A lysine on one of the target's strands lies where greasy and charged chemistry meet: aromatic rings of the starting binder rest against it, while an aspartate pairs with its charge. The target is a DUF1851 domain-containing protein, and the binder is an 80-residue minibinder. All structures and effects on binding here are a model's predictions, presumably reasonable but never measured.

Target sequence: MAEDFKKLIDYFPLAKLPFVLQEGSEHDFGLVNEQLPLPVLEELLAPYLPFELNDFTEILPGFHWRSAEGGYLLVFWAAQLMRYSFFIFSYSKEGVYLDNAEVAGLFSEDEILVRRMANILNPNLIHIIEGVHDATQIKVNPMSTAKWEIELLKDGKFIQLDAE

Starting binder: GPDPDDPNVVRVRLADADGNVLSEVYITKEELGARVIEVSGPDDYAFSADDESYTVAVPQVIDGEDYTLLVTFPWEDANR

The two are predicted to dock like this:
């Protein structure tokens, strides 16, 4: 196991599956977990983030679990301007970063609001539900809610499977 | 009536402001899709889920009274 990975995973308590990620779930992260020290965040997590850290970003470490293949999945919450996301990072059993997925959150752009929920059913399967709403237009229709699956493959990479 | 175990069947419940379920029907996805359901703004609707289904909670105002329409979909479609 990579020595740096051991330092990172100490901030991500082991989760019990299944669990749900949605707007508000990050509250539990902040109440339960230690904050990431700046060196850990900047050196071990930030290089793989799909965005740049700045004065307006916040990262809250969540939990980890083991994949069926013995790898590691780490979930954290990231706040950006008008984008509040739950990311899952996938690591090999040796602690090497492999892939990431943005599985849940609250996203706002102009007058469009997107709400995404993830249900983490088992170590390798995530159900995702997403609603999109234009605040100036027609109200939400339950039939227009999108759903899909994200599967963690044996090589530790995510693949999106459209359910509809 | 539609079989509640049929993956093409959706459970639709109407609950009052106290959470009491006043009615429950099972209809097909096709029948649900033919209806127009309106909600108050995006902050009012919510999601929940379990192993086999997900629910969209849709606020409703009927004759000035507040209700919640709970629409529960099976996760698996009949002909995936």
């Amino acid at each position: 196991m990579a020595e740096d990975f051991k330092k990172l995973i100490d901030y991500f308590p082991l989760a019990k599956l299944p669990f749900v990620l949605q707007e508000g779930s990050e509250h539990d992260f902040g109440l339960v977990n230690e904050q990431l020290p700046l060196p850990v965040l900047e050196e071990l997590l930030a290089p793989y983030l799909p965005f740049e850290l700045n004065d307006f970003t916040e990262i809250l470490p969540g939990f980890h679990w083991r994949s069926a293949e013995g790898g590691y999945l780490l979930v954290f919450w990231a706040a950006q301007l008008m984008r509040y996301s739950f990311f899952i990072f996938s690591y090999s059993k040796e602690g090497v970063y492999l892939d990431n997925a943005e599985v849940a959150g609250l996203f706002s752009e102009d007058e469009i609001l997107v709400r995404r929920m993830a249900n983490i059913l088992n170590p390798n399967l995530i159900h995702i539900i997403e609603g999109v709403h234009d605040a100036t237009q027609i109200k939400v229709n339950p039939m227009s809610t999108a759903k899909w699956e994200i599967e963690l493959l044996k090589d530790g990479k995510f693949i999106q499977l459209d359910a509809e | 009536g539609p079989d509640p175990d049929d993956p093409n069947v959706v459970r639709v419940r109407l609950a009052d402001a106290d959470g009491n379920v006043l009615s429950e029907v099972y209809i097909t996805k096709e029948e649900l899709g033919a209806r127009v359901i309106e909600v108050s703004g995006p902050d009012d609707y919510a999601f929940s889920a379990d192993d086999e289904s997900y629910t969209v909670a849709v606020p409703q105002v009927i004759d000035g009274e507040d209700y919640t329409l709970l629409v529960t979909f099976p996760w698996e479609d009949a002909n995936r």

Each step alters the working design, meaning the best binder so far, and is judged against it. Substitutions are always in the binder.

The first step is V58W, on the binder's fourth strand, where valine only grazes the target's Pro142. The variant is predicted to be a better binder and becomes the working design. Trp58 rests against the target's Val140, and the binder's Leu32 now meets Pro142. The larger side chain probably fills space beside this target loop that valine leaves open.

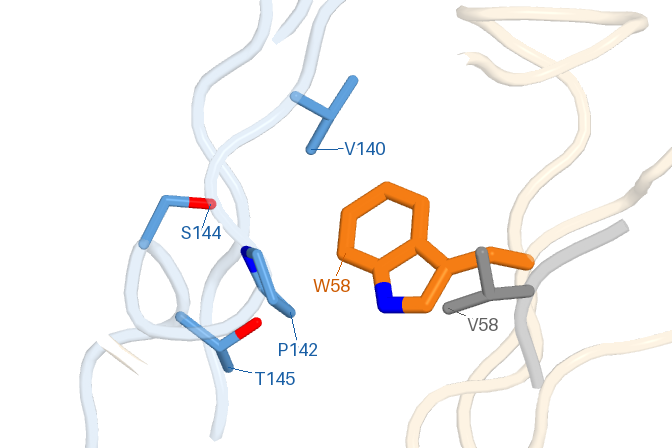
V58W, with the old side chain in gray, the new one in orange, and the target's Val140, Pro142, Ser144 and Thr145 in blue. Each close-up shows one of several predicted models, with close polar atoms joined by dashes; the text goes by what most predictions agree on, which may be fewer bonds.

N79Y replaces a loop asparagine that brushes the target's Glu164. With it, the modelled complex seems far more loosely bound, and Asn79 stays. No reliable binding arrangement emerges, so contacts cannot explain the loss, though the ring may be too bulky here.

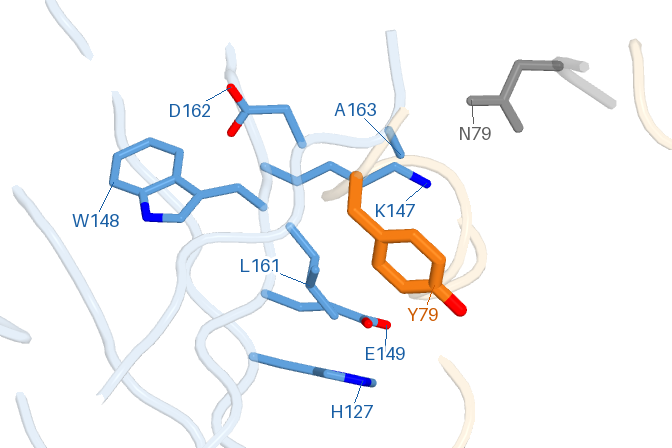
N79Y laid onto the earlier design's pose, near the target's His127, Lys147, Trp148 and Glu149.

D77Q changes the loop aspartate that forms a salt bridge with the target's Lys147. Its predicted affinity comes out far behind, so Asp77 is kept. Glutamine finds no lasting contact with the target. An amide can make hydrogen bonds but carries no charge, which suggests that the attraction to lysine is what matters.

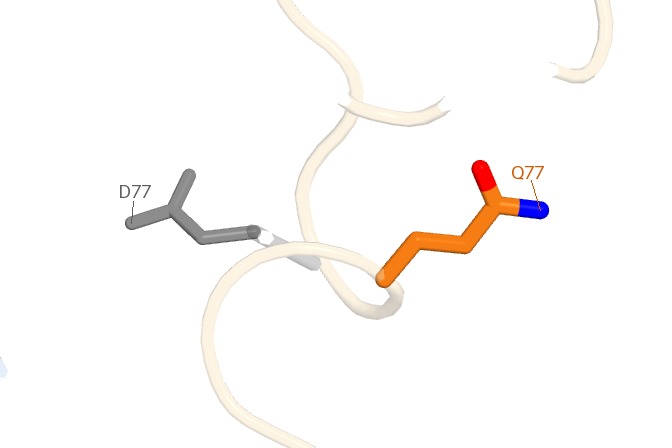
D77Q, with the old binder laid onto the new pose and no target residue close enough to draw.

V36K alters a loop valine lying against the target's Lys139. The substitution is expected to impair binding and is dropped. Lys36 still touches Lys139, but the binder's neighboring Ile37 loses its packing against the target's Val140. Bringing like charges together may unsettle this stretch.

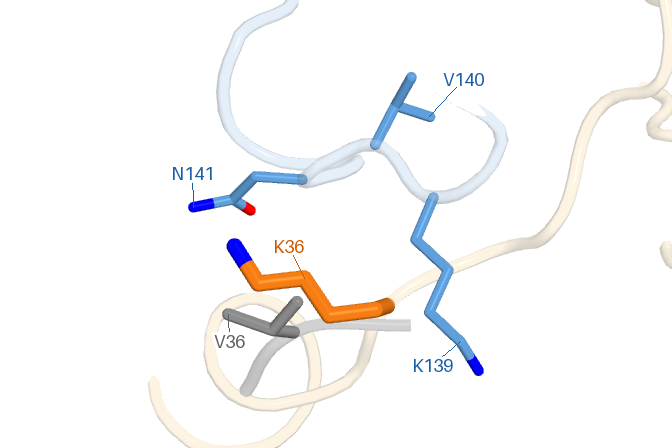
V36K beside the target's Lys139, Val140 and Asn141.

A49D and N79S come together, both in loops. Ala49 skims the target's Met117, Asn119 and Ile129, as Asn79 does Glu164. The binder is now predicted to bind more readily, and both substitutions are carried forward. Neither new residue holds a steady contact, but the binder's Asp44 gains a salt bridge to the target's Arg115, and its Tyr45 settles against Met117 and Ile129. The benefit may come from this repositioning, and cannot be assigned to either substitution alone.

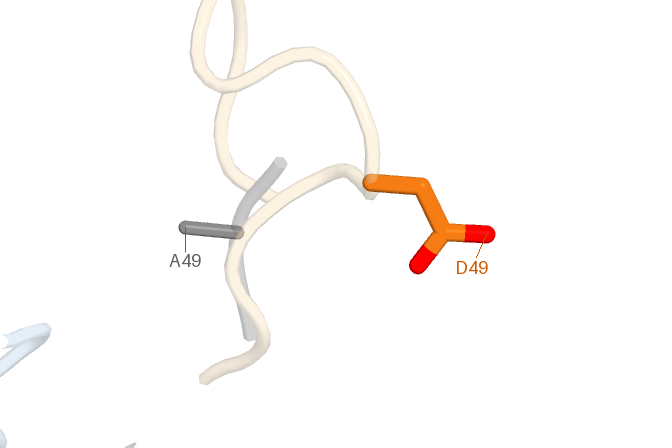
A49D, with the old binder laid onto the new pose and no target residue within drawing range.

The next step pairs P42N with F47H. Pro42, in a loop, touches the target's His133, while Phe47, on the third strand, nestles among the target's Val20, Met117, Ala118, Asn119, His127 and Ile129. The variant is predicted to be a far worse binder and is set aside. Asn42 still reaches His133, but His47 retains only Met117. A smaller, more polar ring probably suits this largely hydrophobic patch poorly, although losing proline's rigidity could also contribute.

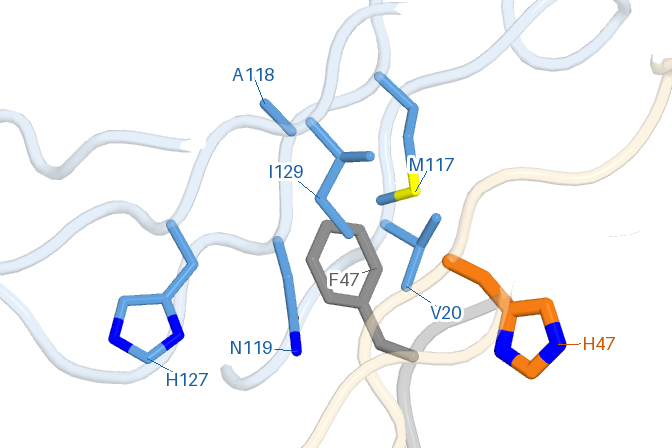
F47H among the target's Val20, Met117, Ala118, Asn119, His127 and Ile129.

F47S and W75F change that same phenylalanine and a loop tryptophan. Trp75 lies against the target's His127, Lys147 and Glu149, with hydrogen bonds to His127 and Glu149 and a backbone hydrogen bond to Lys147. The computed complex seems much more loosely bound, and neither change is kept. The model cannot place this binder with confidence. Serine gives up a ring and phenylalanine lacks tryptophan's hydrogen-bond donor, so either could be responsible.

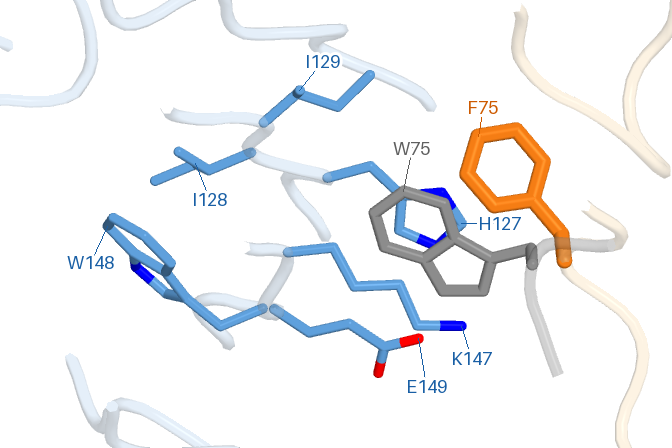
W75F laid onto the earlier design's pose, by the target's His127, Ile129, Lys147 and Glu149.

D43L replaces a loop aspartate that has a backbone hydrogen bond to the target's Arg115. Its computed affinity comes out behind, and Asp43 remains. Leucine preserves that bond, so the contacts do not explain the decline. A negative charge near the arginine may help even without a direct salt bridge.

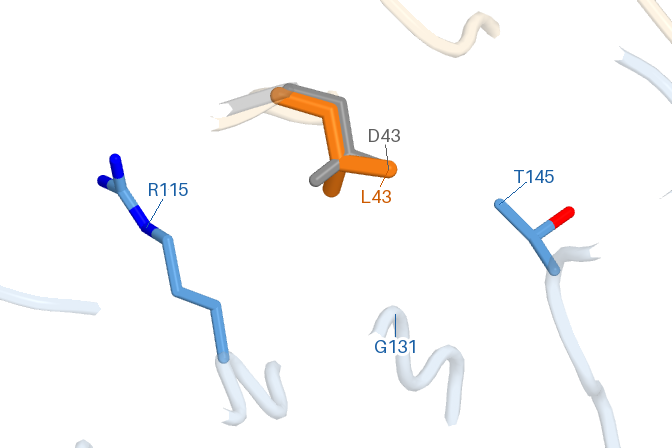
D43L with the target's Arg115, Gly131 and Thr145.

V56H and W58S both fall on the fourth strand, where Val56 touches the target's Thr145 and Trp58 now leans on its Pro142. Together they are predicted to impair binding severely, and the working design stands. No dependable pose is found. Making both side chains polar plausibly strips the hydrophobic cover from this target loop, though their separate effects are unknown.

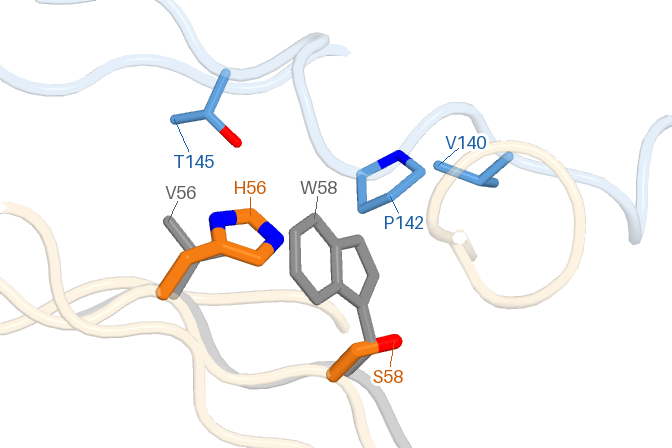
V56H and W58S laid onto the earlier design's pose, facing the target's Val140, Pro142 and Thr145.

E76D shortens a loop glutamate in glancing contact with the target's Lys147. The binder is expected to bind about as before, so Glu76 stays. Asp76 sits near the like-charged Glu149 of the target, while the binder's Trp58 regains the target's Val140. Neither acid has a firm partner, which may be why length matters little.

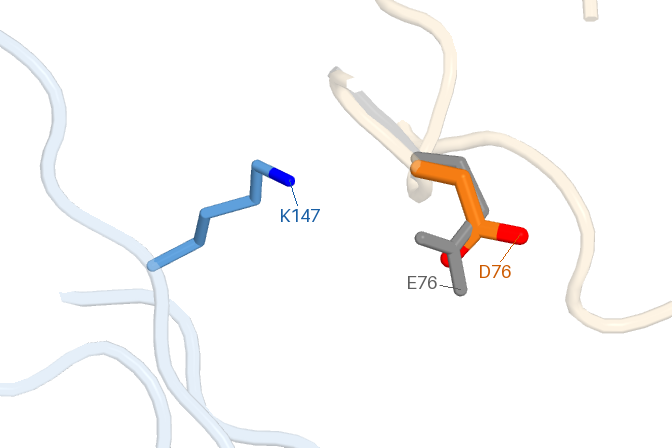
E76D next to the target's Lys147.

Y45L changes a third-strand tyrosine that contacts the target's Arg115, Met117, Ile129 and Thr145 and hydrogen-bonds to the backbone of its Gly131. The variant is modelled as a better binder and becomes the working design. Leu45 fits against the target's Met117, Ile129 and Glu130. Elsewhere, the binder's Pro42, Trp58 and Trp75 gain contacts with Arg115, Val140 and Ile129, respectively. The more compact side chain may let the surfaces settle together, outweighing the lost hydrogen bond.

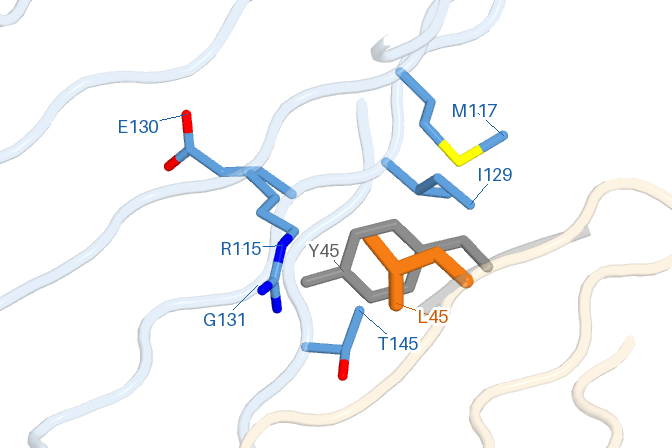
Y45L among the target's Arg115, Met117, Ile129, Glu130, Gly131 and Thr145.

V39F is combined with V56N. Val39, in a loop, lies against the target's Ile138 and Val140 and shares a backbone hydrogen bond with Ile138; Val56 meets the target's Thr145. The predicted complex seems far more loosely bound, so both valines stay. With no trustworthy pose, the cause is uncertain: phenylalanine may crowd the paired backbones, or asparagine may be too polar for its surroundings.

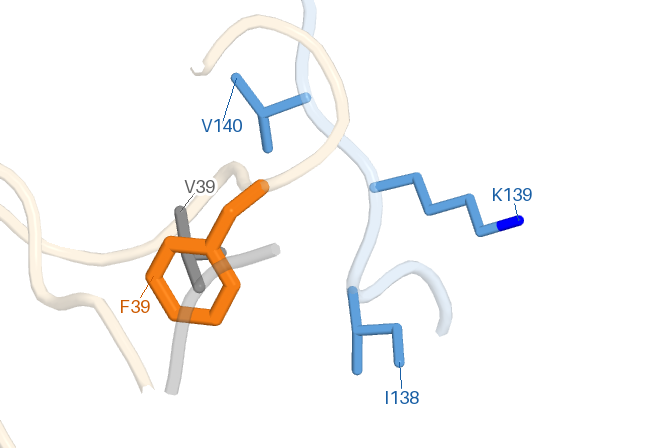
V39F laid onto the earlier design's pose, beside the target's Ile138, Lys139 and Val140.

F47V acts alone on the ring seated in the target's patch around Met117 and Ile129. Its predicted affinity comes out far behind, and Phe47 is retained. The variant has no convincing placement on the target. Since valine is also hydrophobic, greasiness alone seems insufficient, and the patch probably needs the reach and broad face of the ring.

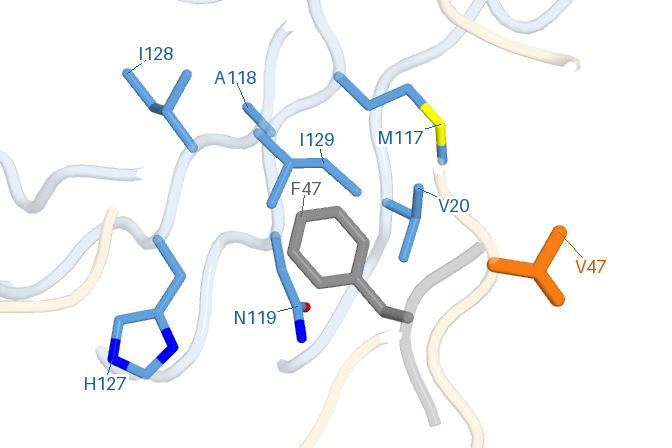
F47V laid onto the earlier design's pose, near the target's Val20, Met117, Asn119, His127 and Ile129.

W75T replaces the tryptophan that now spans the target's His127, Ile129, Lys147, Trp148 and Glu149. The substitution is computed to impair binding greatly and is discarded. The model gives no reliable arrangement for the pair. Threonine can donate a hydrogen bond, but is presumably too short to reproduce the indole's bonds or its packing across the strands.

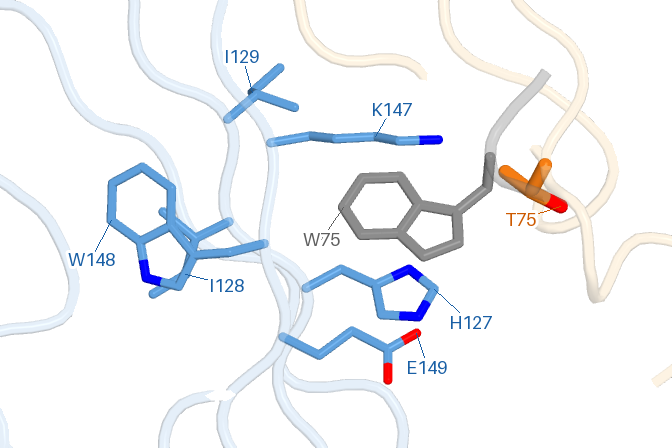
W75T laid onto the earlier design's pose, by the target's His127, Ile129, Lys147, Trp148 and Glu149.

D51Q alters a loop aspartate that hydrogen-bonds to the target's Asn119 and touches its Leu121. The binder is predicted to bind much as before, and Asp51 stays. Gln51 loses the hydrogen bond, keeps Leu121 and reaches the target's Pro18, apparently an even trade.

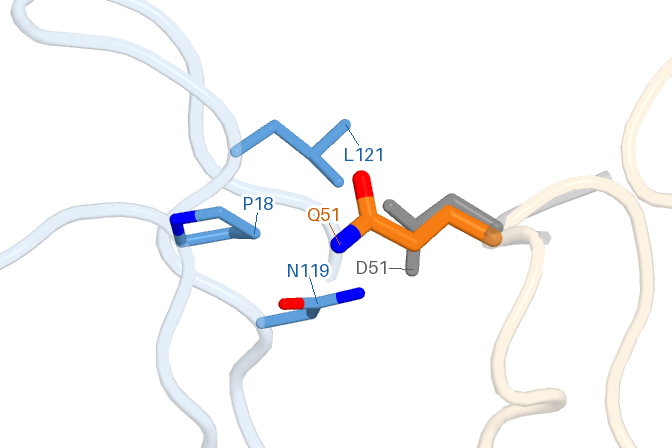
D51Q with the target's Pro18, Asn119 and Leu121.

P42T replaces the loop proline resting on the target's Arg115 and His133. The variant is predicted to be about as good a binder as the working design, which keeps Pro42. Threonine holds on to His133 alone. Proline thus seems dispensable, hinting that F47H caused the earlier loss with P42N, although asparagine was never tried by itself.

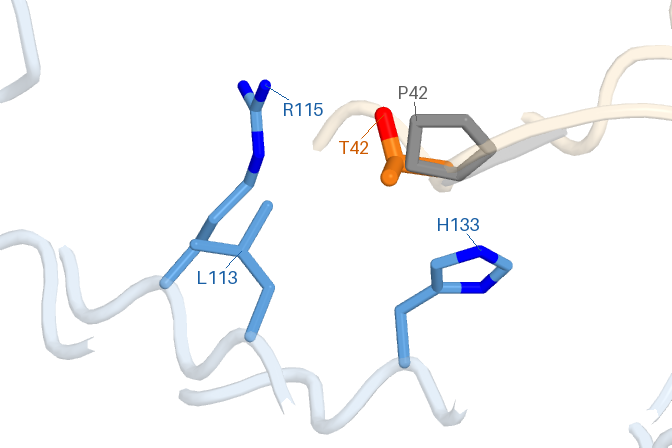
P42T near the target's Leu113, Arg115 and His133.

The best design overall carries Y45L, A49D, V58W and N79S. It is predicted to bind far better than the start, with a confidently modelled interface in which its Ser79 now hydrogen-bonds to the target's Glu164.

Final binder: GPDPDDPNVVRVRLADADGNVLSEVYITKEELGARVIEVSGPDDLAFSDDDESYTVAWPQVIDGEDYTLLVTFPWEDASR

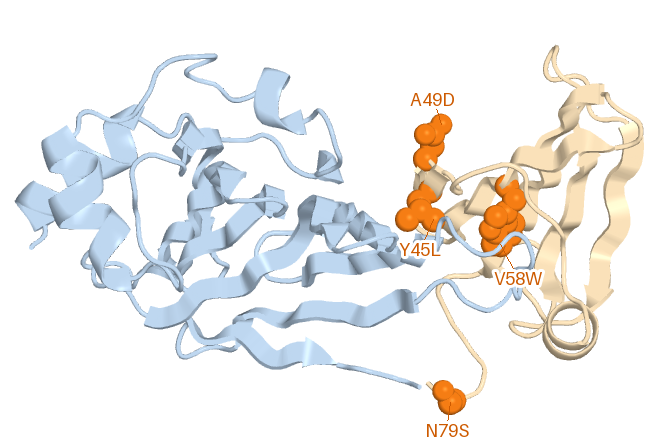
The whole final complex, with the target pale blue, the binder pale orange, and the side chains that differ from the start as orange spheres.

For this target, the predictions favor a binder that covers the strands around Met117, His127 and Ile129 with large aromatic side chains: phenylalanine at binder position 47 and tryptophan at 75. Beside them, position 45 does better with leucine than with tyrosine. Along the target loop from Ile138 to Thr145, they favor hydrophobic binder residues, with tryptophan at 58 and valine at 36. Valines at 39 and 56 probably belong here too, though they were changed only in pairs.

Around this core, the predictions favor aspartates at binder positions 77 and 43, facing the target's Lys147 and Arg115. Asp49 and Ser79 in the binder are supported only as a pair, and positions 42, 51 and 76 tolerate the single substitutions tried. The changes to avoid are shrinking the rings at 47 and 75, making 56 and 58 polar together, removing the charge at 43 or 77, putting a bulky ring at 79, and setting a lysine against the target's Lys139.